The target is a DUF2294 family protein from an Actinomycetota bacterium: MPTDQVHLRGGELNAALASAVVGIYRTHLGRGPSSACTLHNDDVVTVVMREVMTNAERSLAISGSGPDVSNMRRLFQDTMETDFRVAVERLTDRKVVAFISGNSVNPDVAVETFILDAAL

The starting design is a 66-residue minibinder: DDDDDIRYITFMFIVYLGGDADDEDGPYHVFFFTYEINDDDDDDVDVEALYDYFRREALRRAAALA

Predicted structure:
């Protein structure tokens, strides 16, 4: 089945990118975020997700173990890198030259940023 | 900077229906909202305000489907 989405642009491309990243989160963590915001400009794609923590992680954060949650989240983000690269490169028809992840426990936010080898 | 390009911000909301958000197989609705930015827009684009507006709309639509 052809999933080459070189035809996607603008909002449709954003929606496909958001869906792919959220799906990867769901696969790796057992749940995805409640929302994602996607934008792209030139050679940069950014997906910002909110409410990504599990109930267990939230309990730890509330109990004062927020730094441990953040560190564990970073490790999980690292494990998702291959899946992210495959999905983003397929959807954008570009190579990912840099992958940058971040997370915050309060507020509950995660960010995935991709730098591409050419402008979209 | 007078940028003619049209750019888009796309919001995706996942609303769990009866649900345990930690259950990836639980029922949910997905809503997409795309906001178009162009160089004729005199207003500053306030992304947090857009997020809040579309979040409320997603929740309203989900409740109407219940």
């Amino acid at each position: 089945m052809p999933t080459d989405q070189v035809h996607l642009r603008g909002g449709e491309l954003n929606a496909a990118l958001a869906s792919a990243v959220v799906g990867i989160y769901r696969t790796h963590l057992g749940r995805g975020p409640s929302s994602a915001c996607t934008l792209h400009n030139d050679d940069v794609v950014t997906v910002v997700m909110r409410e990504v923590m599990t109930n267990a992680e939230r309990s730890l954060a509330i109990s004062g173990s927020g730094p441990d949650v953040s560190n564990m989240r970073r490790l999980f983000q690292d494990t998702m890198e291959t899946d992210f690269r495959v999905a983003v490169e397929r959807l954008t028809d570009r190579k990912v030259v840099a992958f940058i992840s971040g997370n915050s426990v309060n507020p509950d936010v995660a960010v995935e940023t991709f730098i591409l080898d050419a402008a979209l | 900077d007078d940028d003619d390009d049209i750019r888009y911000i796309t919001f995706m909301f996942i609303v769990y229906l009866g649900g345990d958000a930690d259950d990836e197989d639980g029922p949910y609705h997905v809503f997409f909202f795309t906001y178009e930015i162009n160089d004729d827009d005199d207003d500053d684009v306030d992304v947090e305000a857009l997020y809040d507006y579309f979040r409320r709309e997603a929740l309203r639509r989900a409740a109407a489907l219940a």

The site centers on a target strand running from Ser34 to Asn41. The binder's first strand lies alongside it, with Thr10, Met12 and Ile14 pairing through their backbones with target Thr38, Ala36 and Ser34. Binder side chains also reach a target helix bearing Asn14, Ala15, Val22 and Arg26, while a binder loop meets target Arg31 and a binder helix meets target Arg50.

None of these binders has been made or assayed, and all structures and outcomes are computed. Each trial makes substitutions in the best design so far, called the incumbent.

## Trial 1: positions 10, 13 and 22

With T10F, F13T and D22T, predicted binding deteriorates sharply versus the incumbent. No reliable pose emerges. The substitutions remove Thr10's hydrogen bond to target Asn14, the Phe13 ring resting on target Ser35, and Asp22's salt bridge to target Arg31. Any of these losses could be responsible.

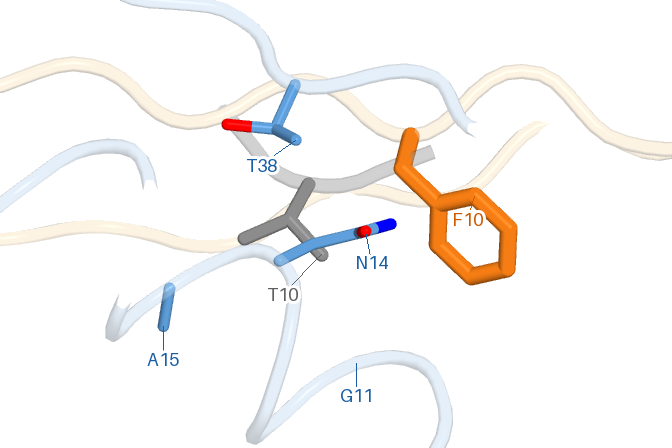
T10F near target Gly11, Asn14, Ala15 and Thr38, with the old side chain gray, the new one orange and target residues blue. In every panel, a dashed line is a polar contact in that particular model; the text follows the consensus of the predictions, so the two can differ.

## Trial 2: position 42

D42L is predicted to give a better binder than the incumbent. Neither aspartate nor leucine makes steady contact with the target from this spot in the binder's first helix, so the contacts do not explain the gain. The variant becomes the incumbent.

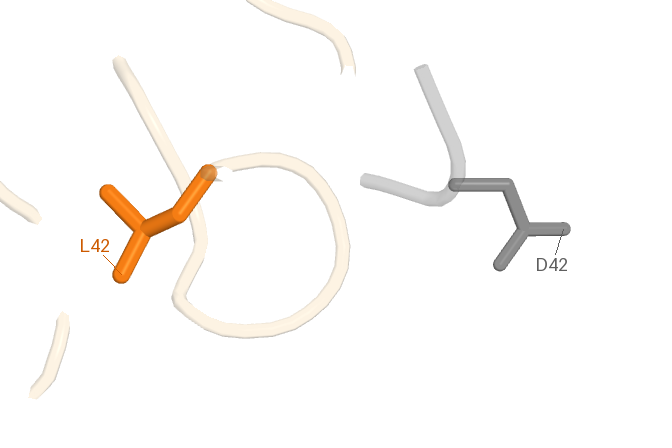
D42L, with the old binder laid onto the new pose and no target residue near enough to draw.

## Trial 3: position 11

With F11G present, the binder's hold on the target is expected to loosen greatly. Phe11 lies against target Cys37, midway along the paired strands, and without it the complex cannot be modelled with confidence. Glycine removes the ring and frees the backbone, which may also unsettle the strand.

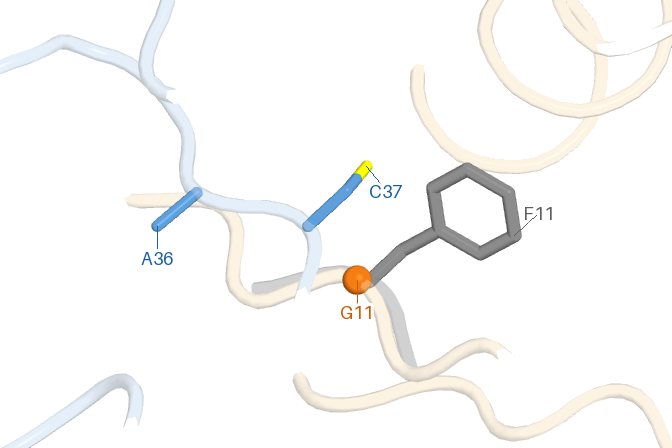
F11G beside target Ala36 and Cys37.

## Trial 4: positions 13, 22 and 32

The predicted affinity of the F13Y, D22H, F32D variant decreases. Tyr13 still rests on target Ser35. His22 trades the salt bridge with target Arg31 for a hydrogen bond and packing, and loses the bond to target Asn55. Asp32 only grazes target Ala15, which Phe32 covered, and binder Met12 leaves target Val22. Weaker charge pairing and poorer nonpolar packing are both plausible causes.

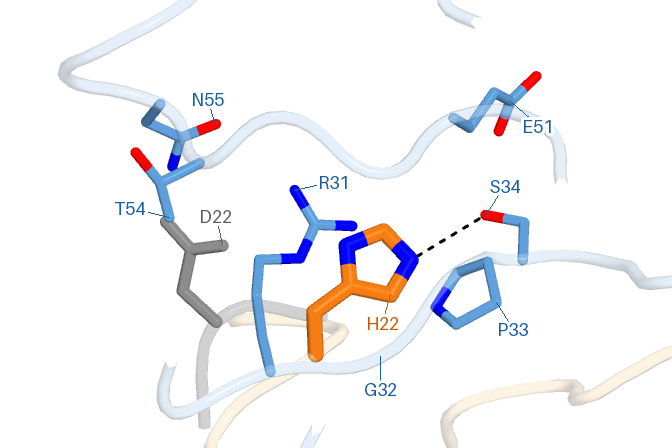
D22H near target Arg31, Thr54 and Asn55.

## Trial 5: position 10

With T10Q, modelled binding falls far below the incumbent's. Glutamine keeps the backbone pairing with target Thr38 and the packing against target Asn14 and Ala15, but loses the hydrogen bond to Asn14. Binder Thr34 also slips off target Gly11. Polarity alone seems insufficient here: threonine's short, branched side chain suits a strand and probably places its hydroxyl precisely.

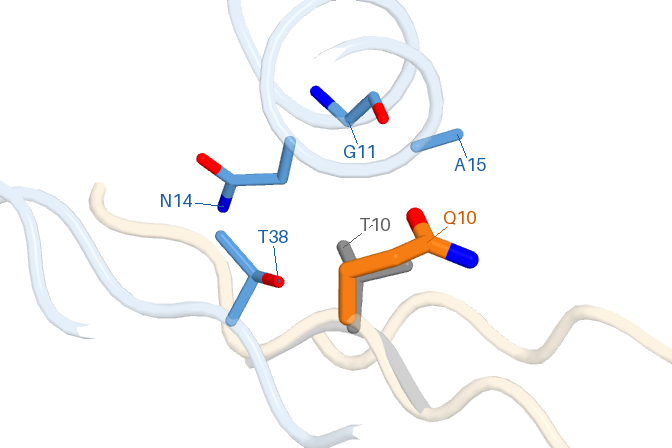
T10Q among target Gly11, Asn14, Ala15 and Thr38.

## Trial 6: position 10

T10K makes for a much poorer predicted binder than the incumbent. The variant has no dependable pose. Like glutamine and phenylalanine, lysine is larger than threonine and lacks its hydroxyl, which suggests a snug space beside target Asn14 and Ala15.

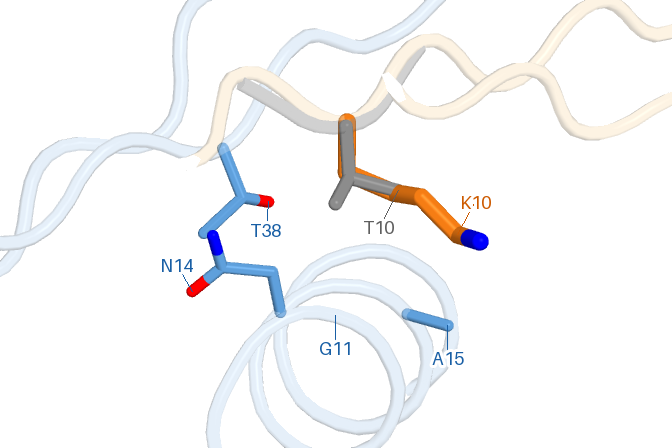
T10K among target Gly11, Asn14, Ala15 and Thr38.

## Trial 7: positions 21, 39 and 48

When A21R, D39A and E48D are present, the binder's computed hold tightens. In the loop, Ala21 only brushed target Arg31. Arg21 packs against target Arg31 and Glu51 and hydrogen-bonds to the Glu51 backbone, although its charge sits near target Arg31 and Arg58. Position 39 stays clear of the target, and Asp48 preserves the salt bridge to target Arg50. Arginine's reach is a plausible explanation, but the trial does not isolate it. All three substitutions are carried forward.

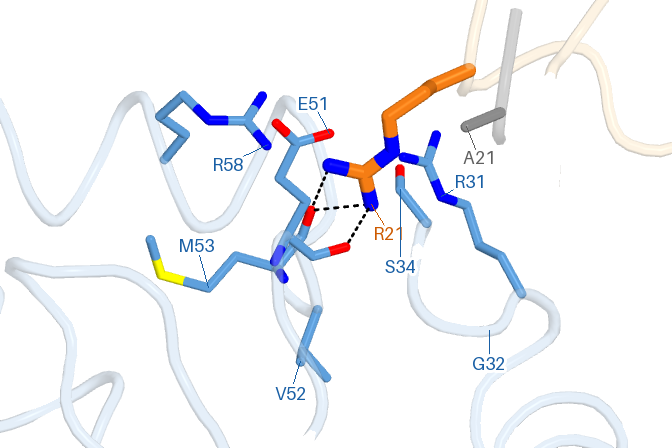
A21R near target Arg31, Glu51 and Arg58.

## Trial 8: position 16

The Y16I variant's predicted affinity drops steeply. No trustworthy pose is found. Tyr16, in the first strand, only skims target Arg26 and Gly32 in the incumbent, too little to explain the loss readily. It does hydrogen-bond to Arg26 in the starting design, which isoleucine's side chain cannot do, and its ring may also support the binder's fold.

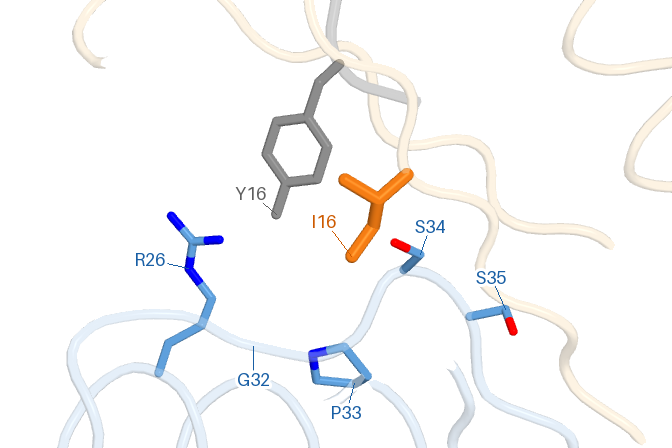
Y16I, laid onto the earlier design's pose, near target Arg26, Gly32 and Pro33.

## Trial 9: position 7

With R7H, predicted binding holds steady versus the incumbent. Both side chains hydrogen-bond to target Asn41 at the end of the target strand, so either polar group appears adequate in this design. The incumbent keeps Arg7.

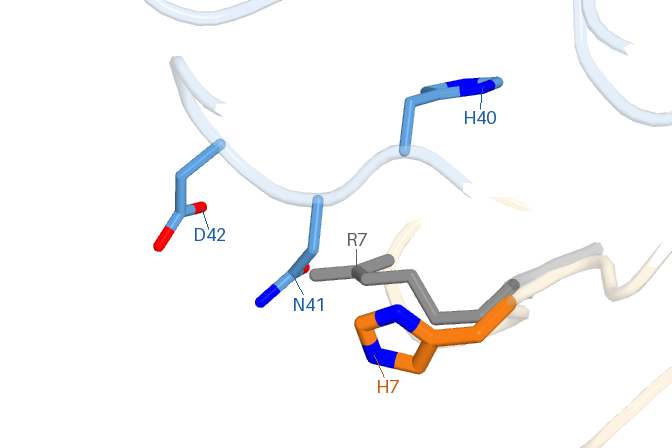
R7H beside target His40, Asn41 and Asp42.

## Trial 10: positions 17, 29 and 51

L17P, H29F and Y51F yield a binder predicted to be on par with the incumbent. Positions 17 and 29 have no lasting target contact before or after. Phe51 gives up tyrosine's hydrogen bond to target Ser35 but packs against Ser35 and Arg50, suggesting that the hydroxyl is dispensable. The incumbent stands.

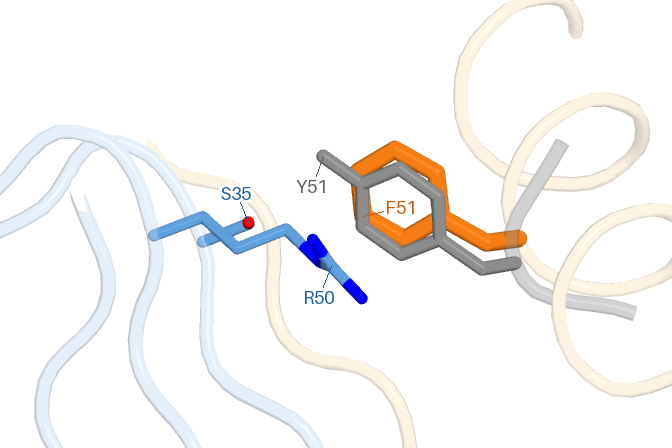
Y51F beside target Ser35 and Arg50.

## Trial 11: positions 10, 11 and 21

With T10F, F11E and R21Q in place, the binder's hold is expected to loosen drastically. The complex cannot be placed reliably. Thr10's hydroxyl is gone, a charge replaces the ring that met target Cys37, and the arginine that reached target Glu51 is shortened. Earlier single substitutions make positions 10 and 11 suspects, so little can be inferred about Gln21.

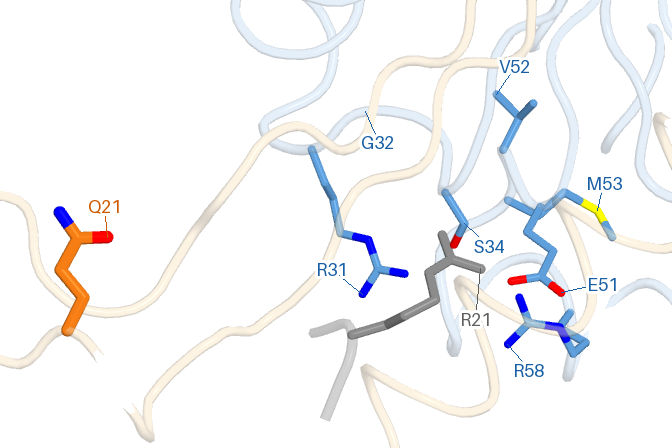
R21Q, laid onto the earlier design's pose, near target Arg31, Glu51 and Arg58.

## Trial 12: position 9

The I9S variant's computed affinity decreases markedly. Both residues make only glancing contact with target Asn14, Cys37 and Thr38, and serine also grazes target Leu39. These contacts do not account for the drop. Isoleucine is hydrophobic and favors strands, so it may help keep the pairing strand in shape.

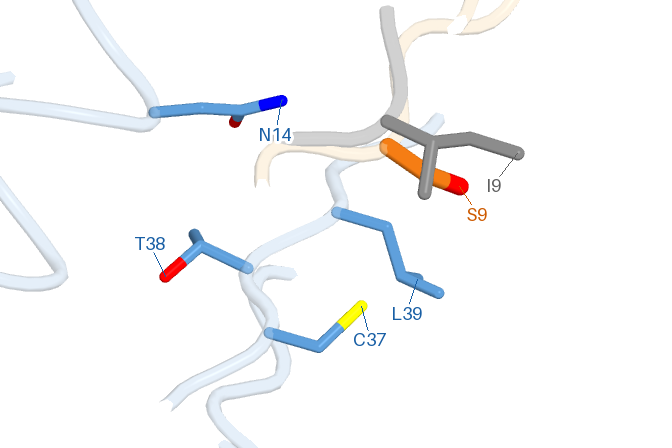
I9S near target Asn14, Cys37, Thr38 and Leu39.

## Trial 13: position 47

With V47R, predicted binding improves over the incumbent. The residue itself, in the binder's second helix, merely exchanges a light touch on target Cys37 for one on target Leu39. More changes elsewhere: binder Leu42 now packs against target Leu39 and Asn41, and binder Arg7 forms a salt bridge with target Asp42, while binder Tyr51 loses its bond to target Ser35. The benefit therefore looks indirect, perhaps a better seating of this end of the binder. The variant becomes the incumbent.

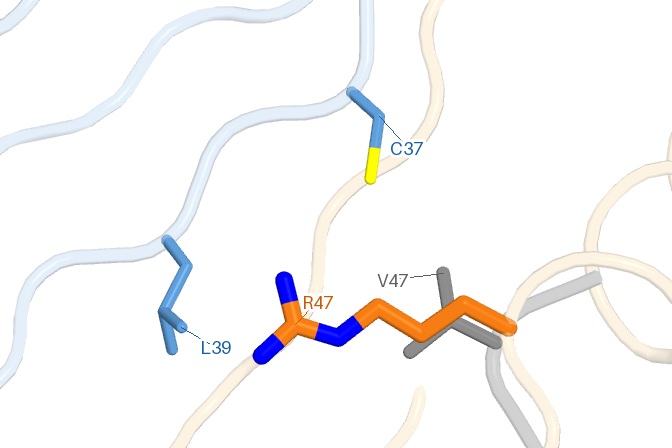
V47R near target Cys37 and Leu39.

## Trial 14: position 26

G26A gives a binder modelled as about equal to the incumbent. This loop position stays off the target with either residue. Binder Arg21 loses a backbone hydrogen bond to target Arg31, at no evident cost. Gly26 is retained.

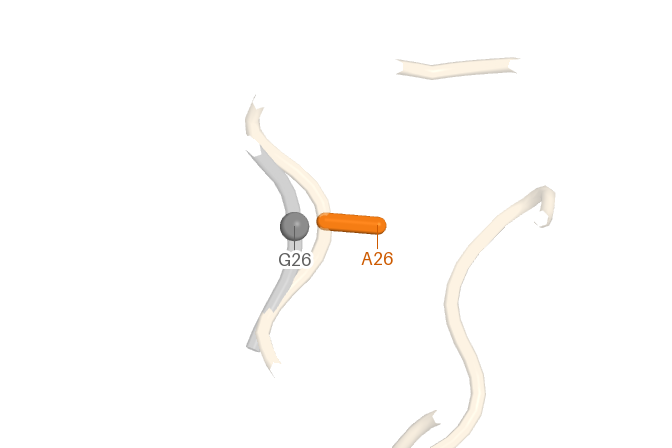
G26A, with no target residue near enough to draw.

## Trial 15: positions 21, 42 and 47

Once R21A, L42D and R47V are introduced, the binder's predicted hold loosens greatly. All three restore starting residues. Ala21 no longer reaches target Glu51, Asp42 does not pack against target Leu39 and Asn41, and Val47 makes no steady contact. The salt bridges from binder Arg7 to target Asp42 and from binder Asp48 to target Arg50 also vanish. The result supports the three replaced residues as a group, without ranking them.

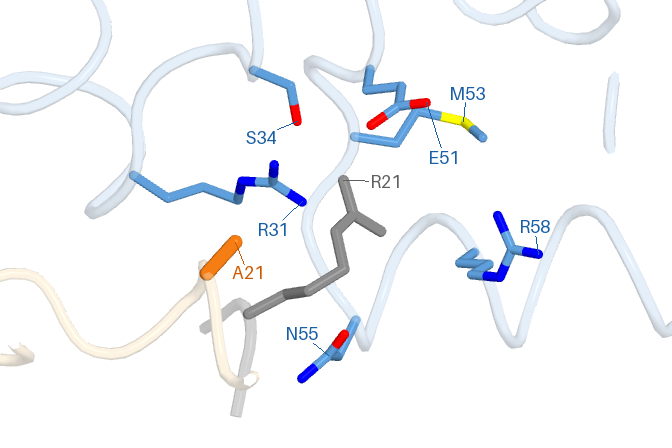
R21A near target Arg31, Glu51 and Arg58.

## Trial 16: positions 17, 24 and 51

The predicted affinity of the L17P, E24D, Y51H variant is maintained. Pro17 again stays away from the target. Asp24 loses the backbone hydrogen bond that Glu24 made to target Arg26, while His51 keeps the packing on target Arg50 and adds a hydrogen bond to target Ser35. These effects may be small or may cancel. The incumbent is unchanged.

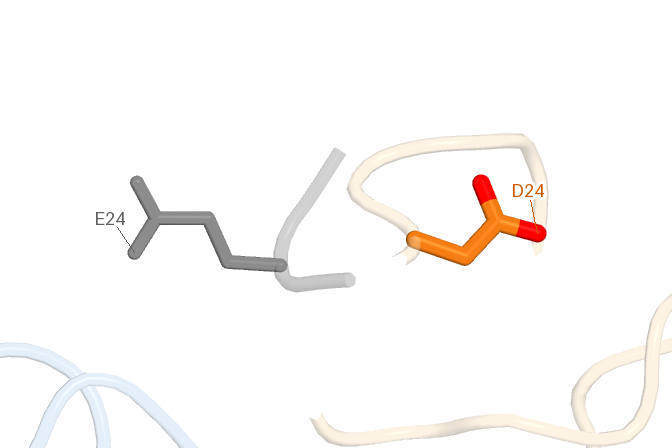
E24D, with the old binder laid onto the new pose and no target residue near enough to draw.

## Trial 17: position 51

With Y51H alone, computed binding stays level with the incumbent's. The hydrogen bond to target Ser35 appears again without a clear benefit, which suggests that Asp24 had little cost to offset in trial 16. Tyrosine, phenylalanine and histidine all lay a ring against target Arg50, and that shared feature may be enough. Tyr51 stays.

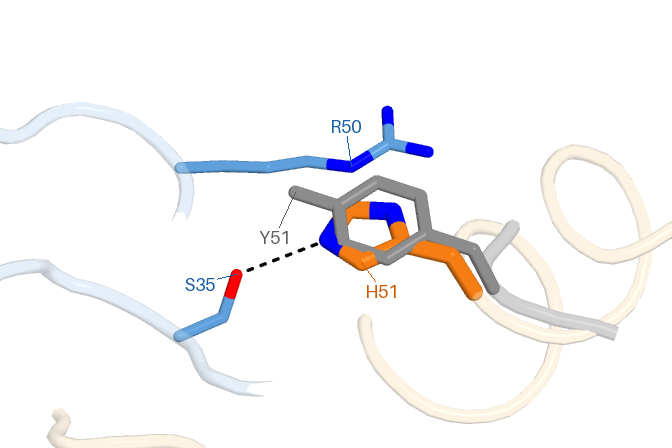
Y51H beside target Ser35 and Arg50.

## Trial 18: position 47

R47N is predicted to give a poorer binder than the incumbent. Asparagine grazes target Cys37, as valine once did. Binder Leu42 loses its packing on target Leu39 and Asn41, and binder Arg7 its salt bridge to target Asp42. These contacts come and go with Arg47, suggesting that its length or charge sustains them.

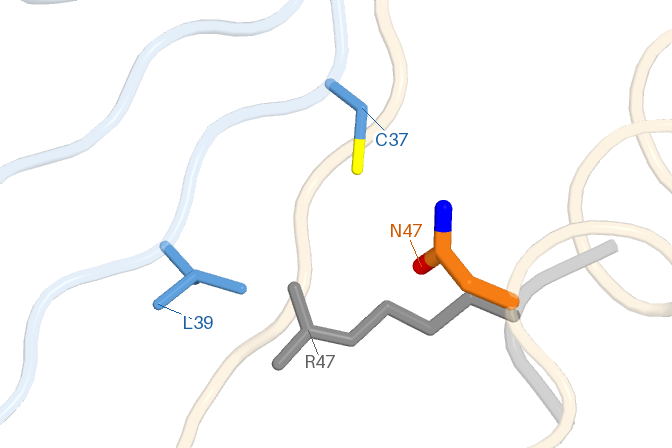
R47N near target Cys37 and Leu39.

## What the target asks of a binder

The best design comes from trial 13. It carries A21R, D39A, D42L, V47R and E48D, has a confidently modelled interface, and is predicted to bind far better than the starting design.

Its sequence is: DDDDDIRYITFMFIVYLGGDRDDEDGPYHVFFFTYEINADDLDDVDRDALYDYFRREALRRAAALA

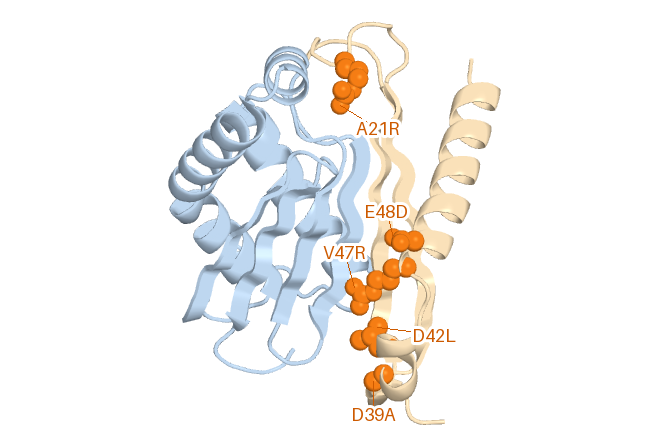
The whole final complex, with the target pale blue, the binder pale orange and side chains that differ from the start as orange spheres.

The predictions favor a well-formed binder strand paired with target Ser34 to Thr38. Along it they favor hydrophobic Ile9, small hydroxyl-bearing Thr10 against target Asn14, the Phe11 ring against target Cys37, and Tyr16 near target Arg26. Binder Met12 and Phe32 supply nonpolar contact with the target helix, though neither is varied alone.

Toward one end of the site, the favored design combines binder Arg21 reaching target Glu51 with acidic Asp22 facing target Arg31. Toward the other, Arg47 appears to help Leu42 settle on target Leu39 and Arg7 pair with target Asp42. An acid at binder position 48 complements target Arg50, and several kinds of ring serve at position 51.

The predictions argue against larger side chains at binder position 10, against stripping bulk from positions 9 and 11, against isoleucine at 16, and against valine or asparagine at 47. The strand positions deserve the most caution, even where they hardly touch the target.